The target is a DUF1488 domain-containing protein from Rouxiella aceris.

Target sequence: MAWGYAGDRASAGTVETGSCRVNQGILFSDLEYCDPDSGAVVFTALADGFQIHCAISLAVMQQRFAATTPEQALALFREHRWDLEEEFEQRIRNQDFNEQGWVYLSSPDK

Starting binder sequence: SQRIREIIDIILEIAGKISEPLIILRENIRKGNEAMVRRTRGRIEKNIRLMEGYLEDLREELQ

Structure prediction before any mutation:
């Protein structure tokens, strides 16, 4: 799947609070991959016209699902896709972005 | 336009996220797995709402 920029349906600077009826759904891509440079499963989400980069470290995939290789981590991500997308949706809604604007799931206890 | 094409591509992606879980829903209804039926319905409903938003965007672009 290849998402282009969907356009600015709603500005991120809109100050309407508590009364927004606009679609607030989040669309996750089916284009996940393992990035060897970051050691993570990487995917994207589209929220309010903005593309958001998401990643789960291979260490988390090993810790949660016993993944032992990058290929197995991808298979386990796909097997647990709905659970993982629900977790990332919550983090996006809580604006849990790192300095690069990514939602990055890593183990705090590693 | 390029914007219209992008909206259509997103709509087609969402259509797949509705149709595939419908197969899962039918199977879990047959199995009597009530928890999975509720979860699958919830996913389908979220994607229907996404679809409605993008269909409205498309309607506006076609004006």
């Amino acid at each position: 799947m290849a998402w282009g920029y969907a356009g600015d349906r709603a500005s991120a600077g809109t100050v309407e609070t508590g009364s927004c009826r606009v679609n607030q759904g989040i669309l996750f891509s089916d284009l996940e991959y393992c990035d060897p440079d970051s050691g993570a499963v990487v995917f994207t989400a589209l929220a309010d016209g903005f593309q958001i980069h998401c990643a789960i470290s291979l260490a988390v995939m090993q810790q949660r699902f016993a993944a032992t290789t990058p290929e197995q981590a991808l298979a386990l991500f796909r097997e647990h896709r709905w659970d993982l997308e629900e977790e990332f949706e919550q983090r996006i809604r809580n604006q849990d972005f790192n300095e690069q604007g990514w939602v990055y799931l890593s183990s705090p206890d590693k | 336009s390029q914007r219209i094409r992008e909206i259509i591509d997103i709509i087609l992606e969402i259509a797949g996220k509705i149709s595939e879980p419908l197969i899962i829903l039918r199977e879990n209804i047959r199995k009597g797995n009530e928890a999975m039926v509720r979860r699958t319905r919830g996913r389908i409903e979220k994607n229907i709402r996404l679809m409605e938003g993008y269909l409205e965007d498309l309607r506006e672009e076609l004006q």

All structures and binding effects described here are computed predictions, not measurements.

The starting binder is the first template, meaning the best design so far. In its second helix, Gly53 has no steady contact and Tyr54 grazes target Leu46. Would mutating Gly53 to Tyr and Tyr54 to Leu hurt binding?

Result: Yes, it is predicted to hurt badly. No reliable binding arrangement emerges, so contacts cannot explain the loss. The template stays.

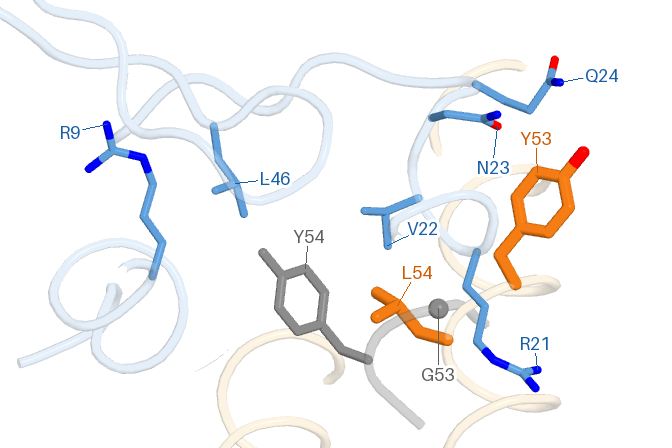
Gly53 to Tyr and Tyr54 to Leu near target Arg21, Gln24 and Leu46, with old side chains gray, new ones orange and target residues blue. These views use one predicted model apiece and draw its polar contacts as dashes; the text follows the consensus of the predictions, so the two can differ.

In the binder's first helix, Glu20 has no steady partner and Pro21 rests on target Trp82. Is mutating Glu20 to Asn and Pro21 to Leu bad news for binding?

Result: No, predicted binding rises, and this variant becomes the template. Asn20 has no steady partner either, and Leu21 still packs on Trp82. Replacing proline may steady the helix while offering the ring a larger hydrophobic surface.

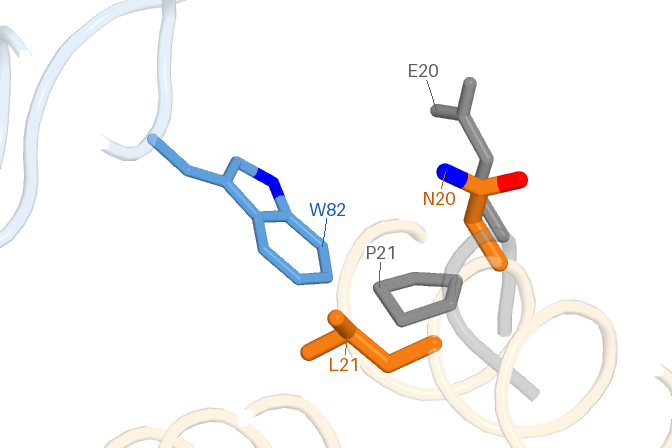
Glu20 to Asn and Pro21 to Leu beside target Trp82.

In helix 2, binder Arg39 packs on target Trp82 and forms salt bridges with Asp83 and Glu86. Binder Leu50 covers target Gly25, Ile26 and Leu27. If built, would a variant with Arg39 to Lys and Leu50 to Ile beat the template?

Result: Probably not; it is predicted to fall far short and is dropped. The binder shifts, Lys39 loses Glu86, and Ile50 touches only Gly25, although binder Glu56 gains a salt bridge to target Arg21. Lysine may span neighboring acids less well than arginine's broad tip.

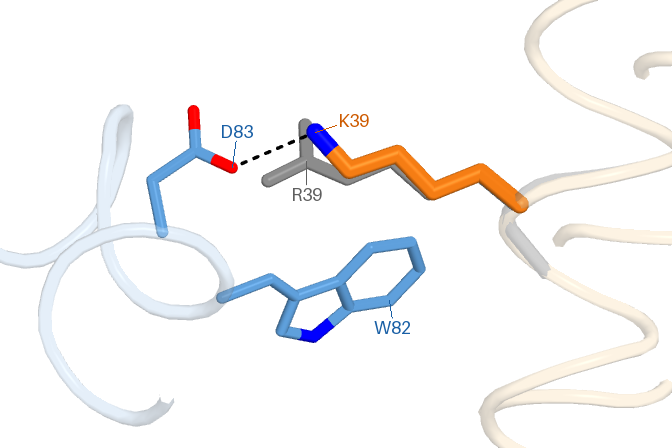
Arg39 to Lys near target Trp82 and Asp83, with the old binder laid onto the new pose.

Binder Thr40 lies against target Trp82, and binder Lys46 pairs with target Glu89. Would Thr40 to Met and Lys46 to His weaken the binder's hold?

Result: Yes, severely, by prediction, so the template stands. The variant finds no dependable placement. Methionine might crowd Trp82, and the shorter, mostly neutral histidine is a poor salt-bridge partner.

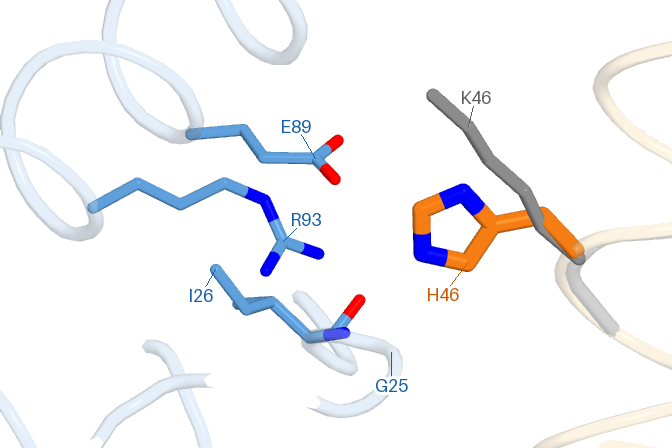
Lys46 to His near target Ile26 and Glu89, with the variant laid onto the template's pose.

Binder Asn47 has no steady contact, while Leu50, a turn away, covers target Gly25 to Leu27. Do Asn47 to Thr and Leu50 to Ile spell trouble?

Result: No, binding is expected to improve, and both mutations enter the template. Thr47 brushes target Leu27, and Ile50 packs on Gly25 and Leu27. Binder Arg43, Lys46 and Tyr54 gain hydrogen bonds to the backbone of target Trp82, Ile26 and Gly49, respectively, suggesting that helix 2 seats better. Ile50 is evidently tolerable, which casts suspicion on Lys39 in the earlier pairing.

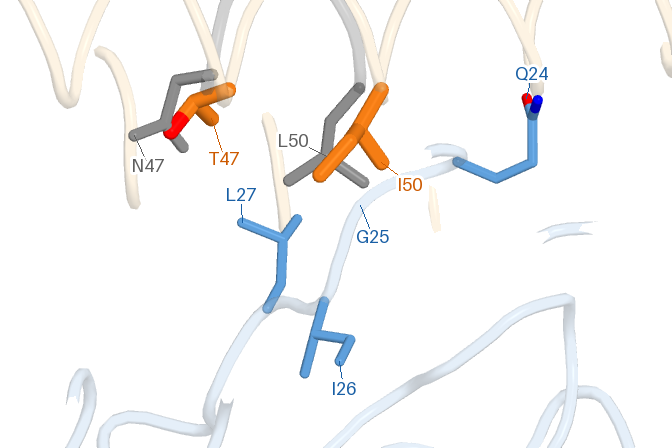
Asn47 to Thr and Leu50 to Ile beside target Gly25 and Leu27.

Binder Ile14, in helix 1, packs on target Trp3 and Leu27, and binder Arg49, in helix 2, on target Gln24. Would a variant with Ile14 to Val and Arg49 to His outdo the template?

Result: Probably not; its predicted binding is weaker, and it is set aside. Val14 only skims Leu27 and His49 only skims Gln24, while binder Ile7 and Tyr54 leave target Tyr5. Both replacements may be too short.

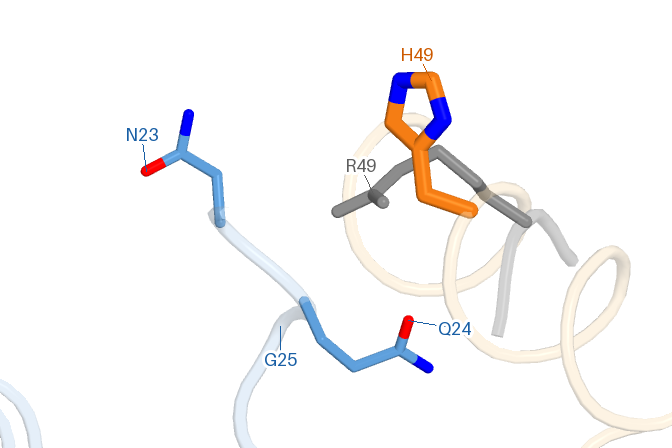
Arg49 to His near target Gln24.

Binder Ile14 touches target Trp3 and Leu27, and binder Arg39 engages target Trp82, Asp83 and Glu86. Would Ile14 to Met and Arg39 to Lys hurt?

Result: Yes, a large loss is predicted, and neither is kept. Met14 holds Leu27 but not Trp3. Lys39 again misses Glu86, and binder Arg43 loses that acid too. The repetition suggests that charge alone is insufficient at 39, though Met14 may share the blame.

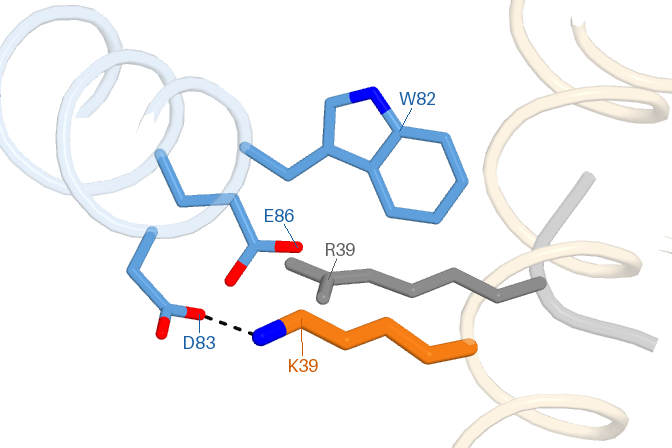
Arg39 to Lys near target Trp82, Asp83 and Glu86.

Binder Thr47 brushes target Leu27. Binder Tyr54 packs on target Tyr5 and Leu46 and hydrogen-bonds to the Gly49 backbone. Are Thr47 to Tyr and Tyr54 to Lys bad news?

Result: Yes, modelled binding suffers, and the template is unchanged. Tyr47 packs on Leu27, but Lys54 finds no steady partner, and the binder shifts. The added packing apparently cannot repay the loss of the ring and hydroxyl at 54.

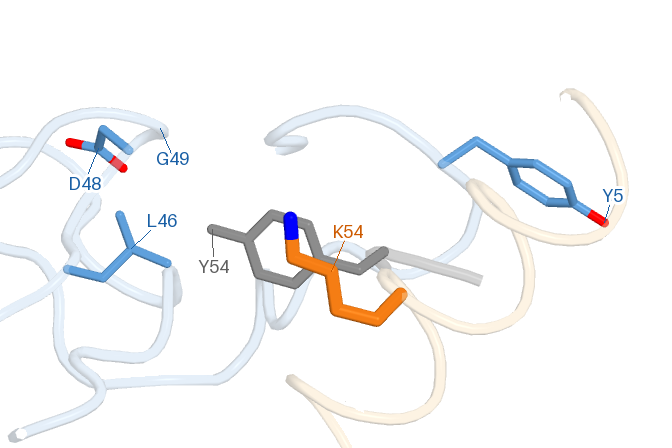
Tyr54 to Lys near target Tyr5, Leu46 and Gly49.

Binder Arg39 links target Trp82, Asp83 and Glu86, while binder Arg49 leans on target Gln24. Would a variant carrying Arg39 to Met and Arg49 to Asn bind better?

Result: Probably not; it is computed to be far weaker and is discarded. Met39 keeps the Trp82 packing but cannot form salt bridges, and Asn49 loses Gln24. The binder moves, and helix 1 loses contacts with target Tyr5. Hydrophobic contact alone seems inadequate at 39.

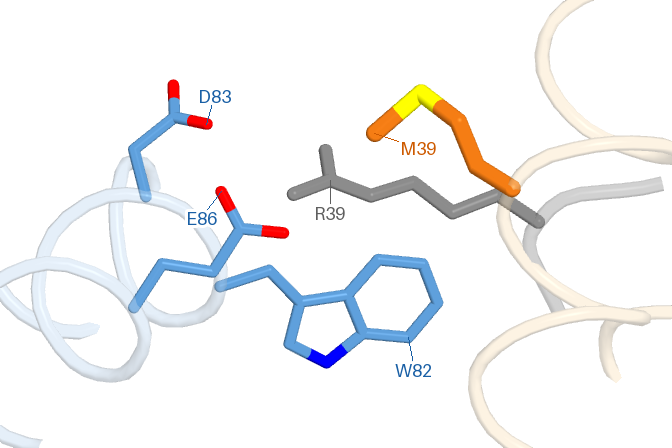
Arg39 to Met near target Trp82, Asp83 and Glu86.

Binder Glu13, in helix 1, packs on target Trp3, while binder Glu52, in helix 2, has no steady contact. Would Glu13 to Ser and Glu52 to His harm binding?

Result: No, they should help, by prediction, and this variant becomes the template. Ser13 keeps Trp3 and hydrogen-bonds to the target's Gly4 backbone; His52 has no steady partner. Binder Asp9 replaces Ile7, Ile10 and Tyr54 on target Tyr5, binder Ile10 meets target Ala6, and binder Asn20 bonds to target Asp30. Serine may let this loop nestle closer, and shedding negative charge may suit the target's acidic patches.

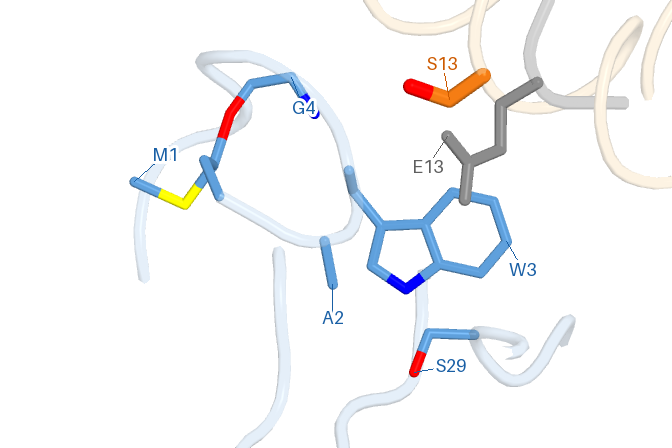
Glu13 to Ser beside target Trp3 and Gly4.

Binder Lys17, in helix 1, packs on target Leu27, bonds to the Phe28 backbone and forms a salt bridge with Asp30. Binder Tyr54 touches target Leu46 and Gly49, bonding to the latter's backbone. Do Lys17 to His and Tyr54 to Phe bode ill?

Result: Yes, predicted binding falls, so the template remains. His17 touches target Trp3 and hydrogen-bonds to Asp30, but gives up lysine's interactions. Phe54 keeps the packing without the hydrogen bond. Either polar loss could be responsible.

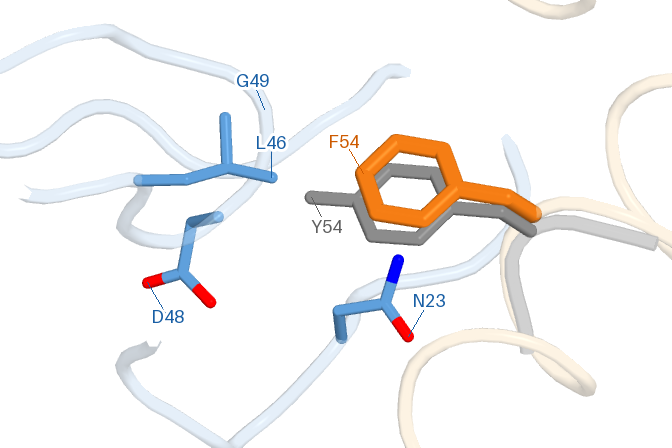
Tyr54 to Phe near target Leu46 and Gly49.

Binder Gly53 now grazes target Arg21 and Gln24, and binder Asp57 packs and forms a salt bridge with Arg21. Would Gly53 to Tyr and Asp57 to Glu beat the template?

Result: Probably not; the variant is predicted to trail by a wide margin and is dropped. Tyr53 packs on Gln24, but Glu57 loses Arg21, and helix 1 loses contacts with target Gly4, Tyr5 and Ala6. The ring may act as a wedge, or the longer acid may be misaligned.

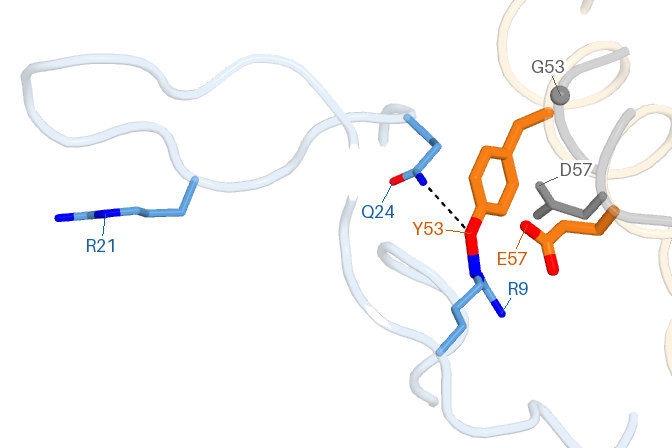
Gly53 to Tyr and Asp57 to Glu near target Arg21 and Gln24.

Binder Ile24 and Arg43 both pack on target Trp82. Arg43 also bonds to its backbone and pairs with target Glu85 and Glu86. Would Ile24 to Thr and Arg43 to Met hurt?

Result: Yes, they are predicted to hurt, and neither is retained. Thr24 loses contact, and Met43 keeps only the packing. Thinner cover on Trp82 and the missing salt bridges probably both matter.

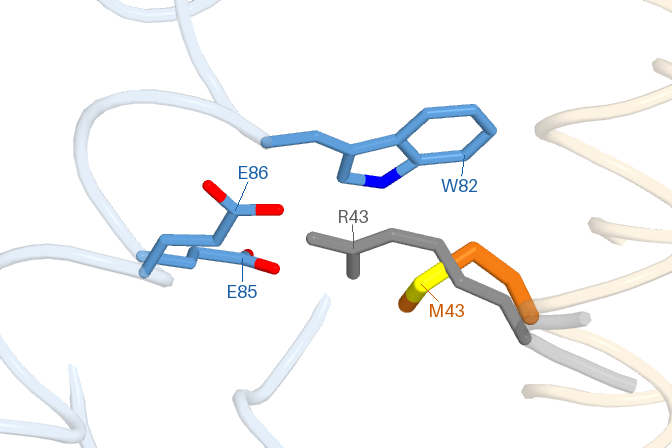
Arg43 to Met near target Trp82, Glu85 and Glu86.

Binder Ser13 packs on target Trp3 and bonds to Gly4, while binder Ile14 rests on target Leu27. Are Ser13 to Ala and Ile14 to Ser bad news?

Result: Yes, computed binding drops sharply, and the template holds. Ala13 merely skims target Leu27 and Leu46, and Ser14 skims Leu27. Binder Arg3 gains a salt bridge to target Asp48, but other helix 1 contacts disappear. The helix seems to need its hydroxyl at 13, its hydrophobic bulk at 14, or both.

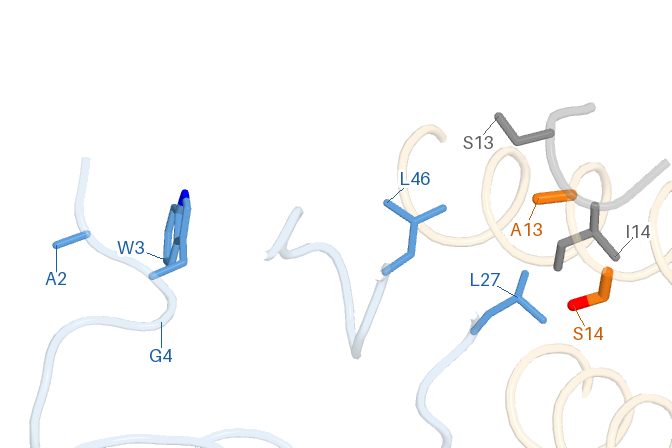
Ser13 to Ala and Ile14 to Ser near target Trp3, Gly4 and Leu27.

Binder Tyr54 sits on target Leu46 and Gly49, and binder Asp57 pairs with target Arg21. If built, would a variant with Tyr54 to Lys and Asp57 to Glu come out ahead?

Result: Probably not; it is predicted to lag far behind and is set aside. Lys54 makes only glancing contact, and Glu57 again misses Arg21, this time with no ring at 53. Aspartate's shorter reach appears to suit that salt bridge.

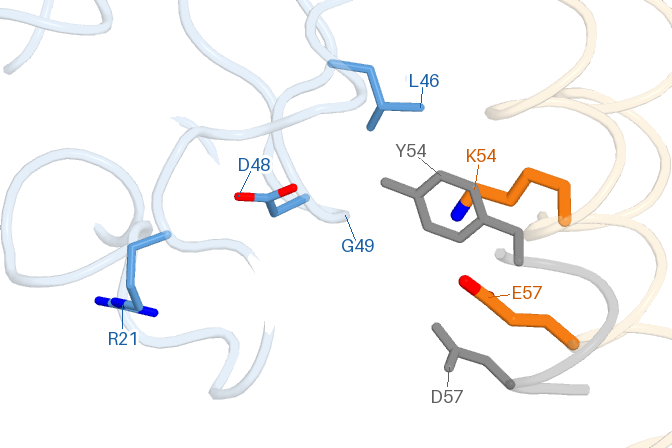
Tyr54 to Lys and Asp57 to Glu near target Arg21, Leu46 and Gly49.

Binder Thr40 touches target Trp82, and binder Ile50 fits against target Gln24, Gly25 and Leu27. Would Thr40 to Phe and Ile50 to Trp impair binding?

Result: Yes, the predicted damage is large, and the template stays. With no credible bound arrangement, there are no contacts to read. Bulky rings may simply overfill these sites.

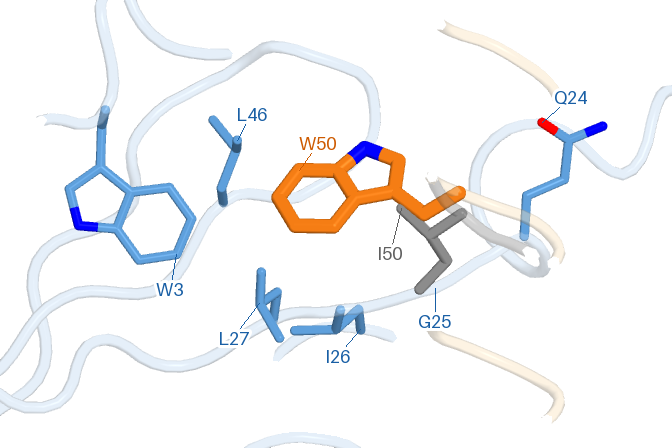
Ile50 to Trp near target Gln24, Gly25 and Leu27.

Binder Leu21 packs on target Trp82, and binder Ile50 on target Gln24, Gly25 and Leu27. Do Leu21 to Phe and Ile50 to Val spell trouble?

Result: Yes, binding is expected to weaken, so neither is adopted. Phe21 still meets Trp82, but Val50 loses Gln24, and binder Ser13 loses its bond to target Gly4. Valine may underfill the site, though the ring at 21 could also disturb the fit.

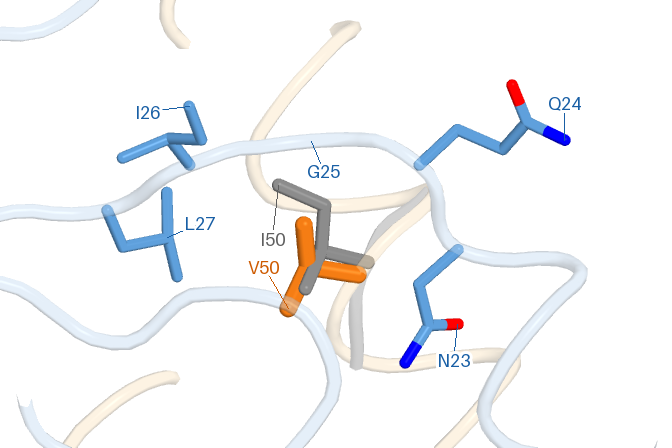
Ile50 to Val near target Gln24, Gly25 and Leu27.

Binder Ile14 packs on target Leu27, and binder Gly53 lightly touches target Arg21 and Gln24. Would a variant with Ile14 to Ala and Gly53 to Phe surpass the template?

Result: Probably not; it is predicted to be far worse and is dropped. Phe53 packs on Arg21 and Gln24, but Ala14 only grazes Leu27. The binder shifts, and helix 1 loses contacts with target Trp3, Tyr5 and Ala6. Bulk at 53 and a gap at 14 may together unseat it.

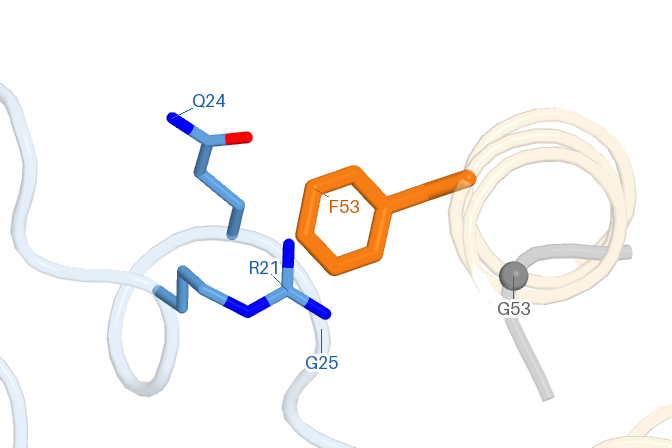
Gly53 to Phe near target Arg21 and Gln24.

The best design overall carries Glu13 to Ser, Glu20 to Asn, Pro21 to Leu, Asn47 to Thr, Leu50 to Ile and Glu52 to His. It is predicted to bind far better than the starting binder, with a confidently modelled interface.

Final binder sequence: SQRIREIIDIILSIAGKISNLLIILRENIRKGNEAMVRRTRGRIEKTIRIMHGYLEDLREELQ

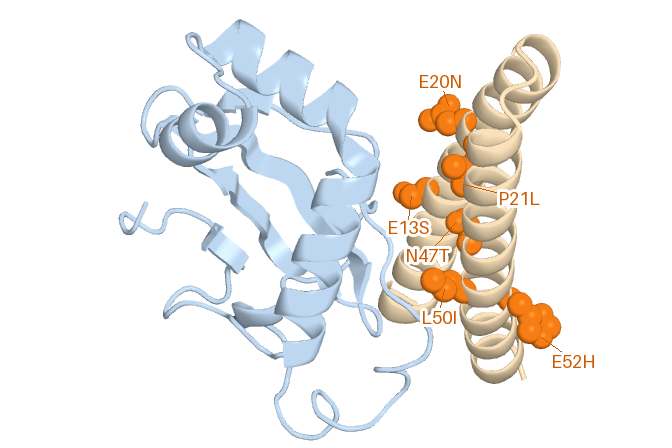
The final complex, with the target pale blue, the binder pale orange and side chains that differ from the start as orange spheres.

Because mutations came in pairs, preferences at single positions are inferences. Around target Trp82, the predictions favor hydrophobic cover from binder Leu21, Ile24 and Met36, a compact Thr40, and arginines at 39 and 43 that also reach target Asp83, Glu85 and Glu86. Binder Lys46 adds a salt bridge to target Glu89.

Around target Leu27, they favor branched side chains, with binder Ile14, Thr47 and Ile50, and a long, charged Lys17 reaching target Asp30. A small, polar binder Ser13 suits the target's Trp3 and Gly4. Binder Tyr54 offers a ring to target Leu46 and a hydroxyl to Gly49, while binder Asp57 pairs with target Arg21.

The predictions argue against large side chains at binder positions 40 and 53, shrinking Ile14, overfilling or underfilling position 50, and assuming that lysine can replace Arg39 or glutamate Asp57 merely because the charge matches.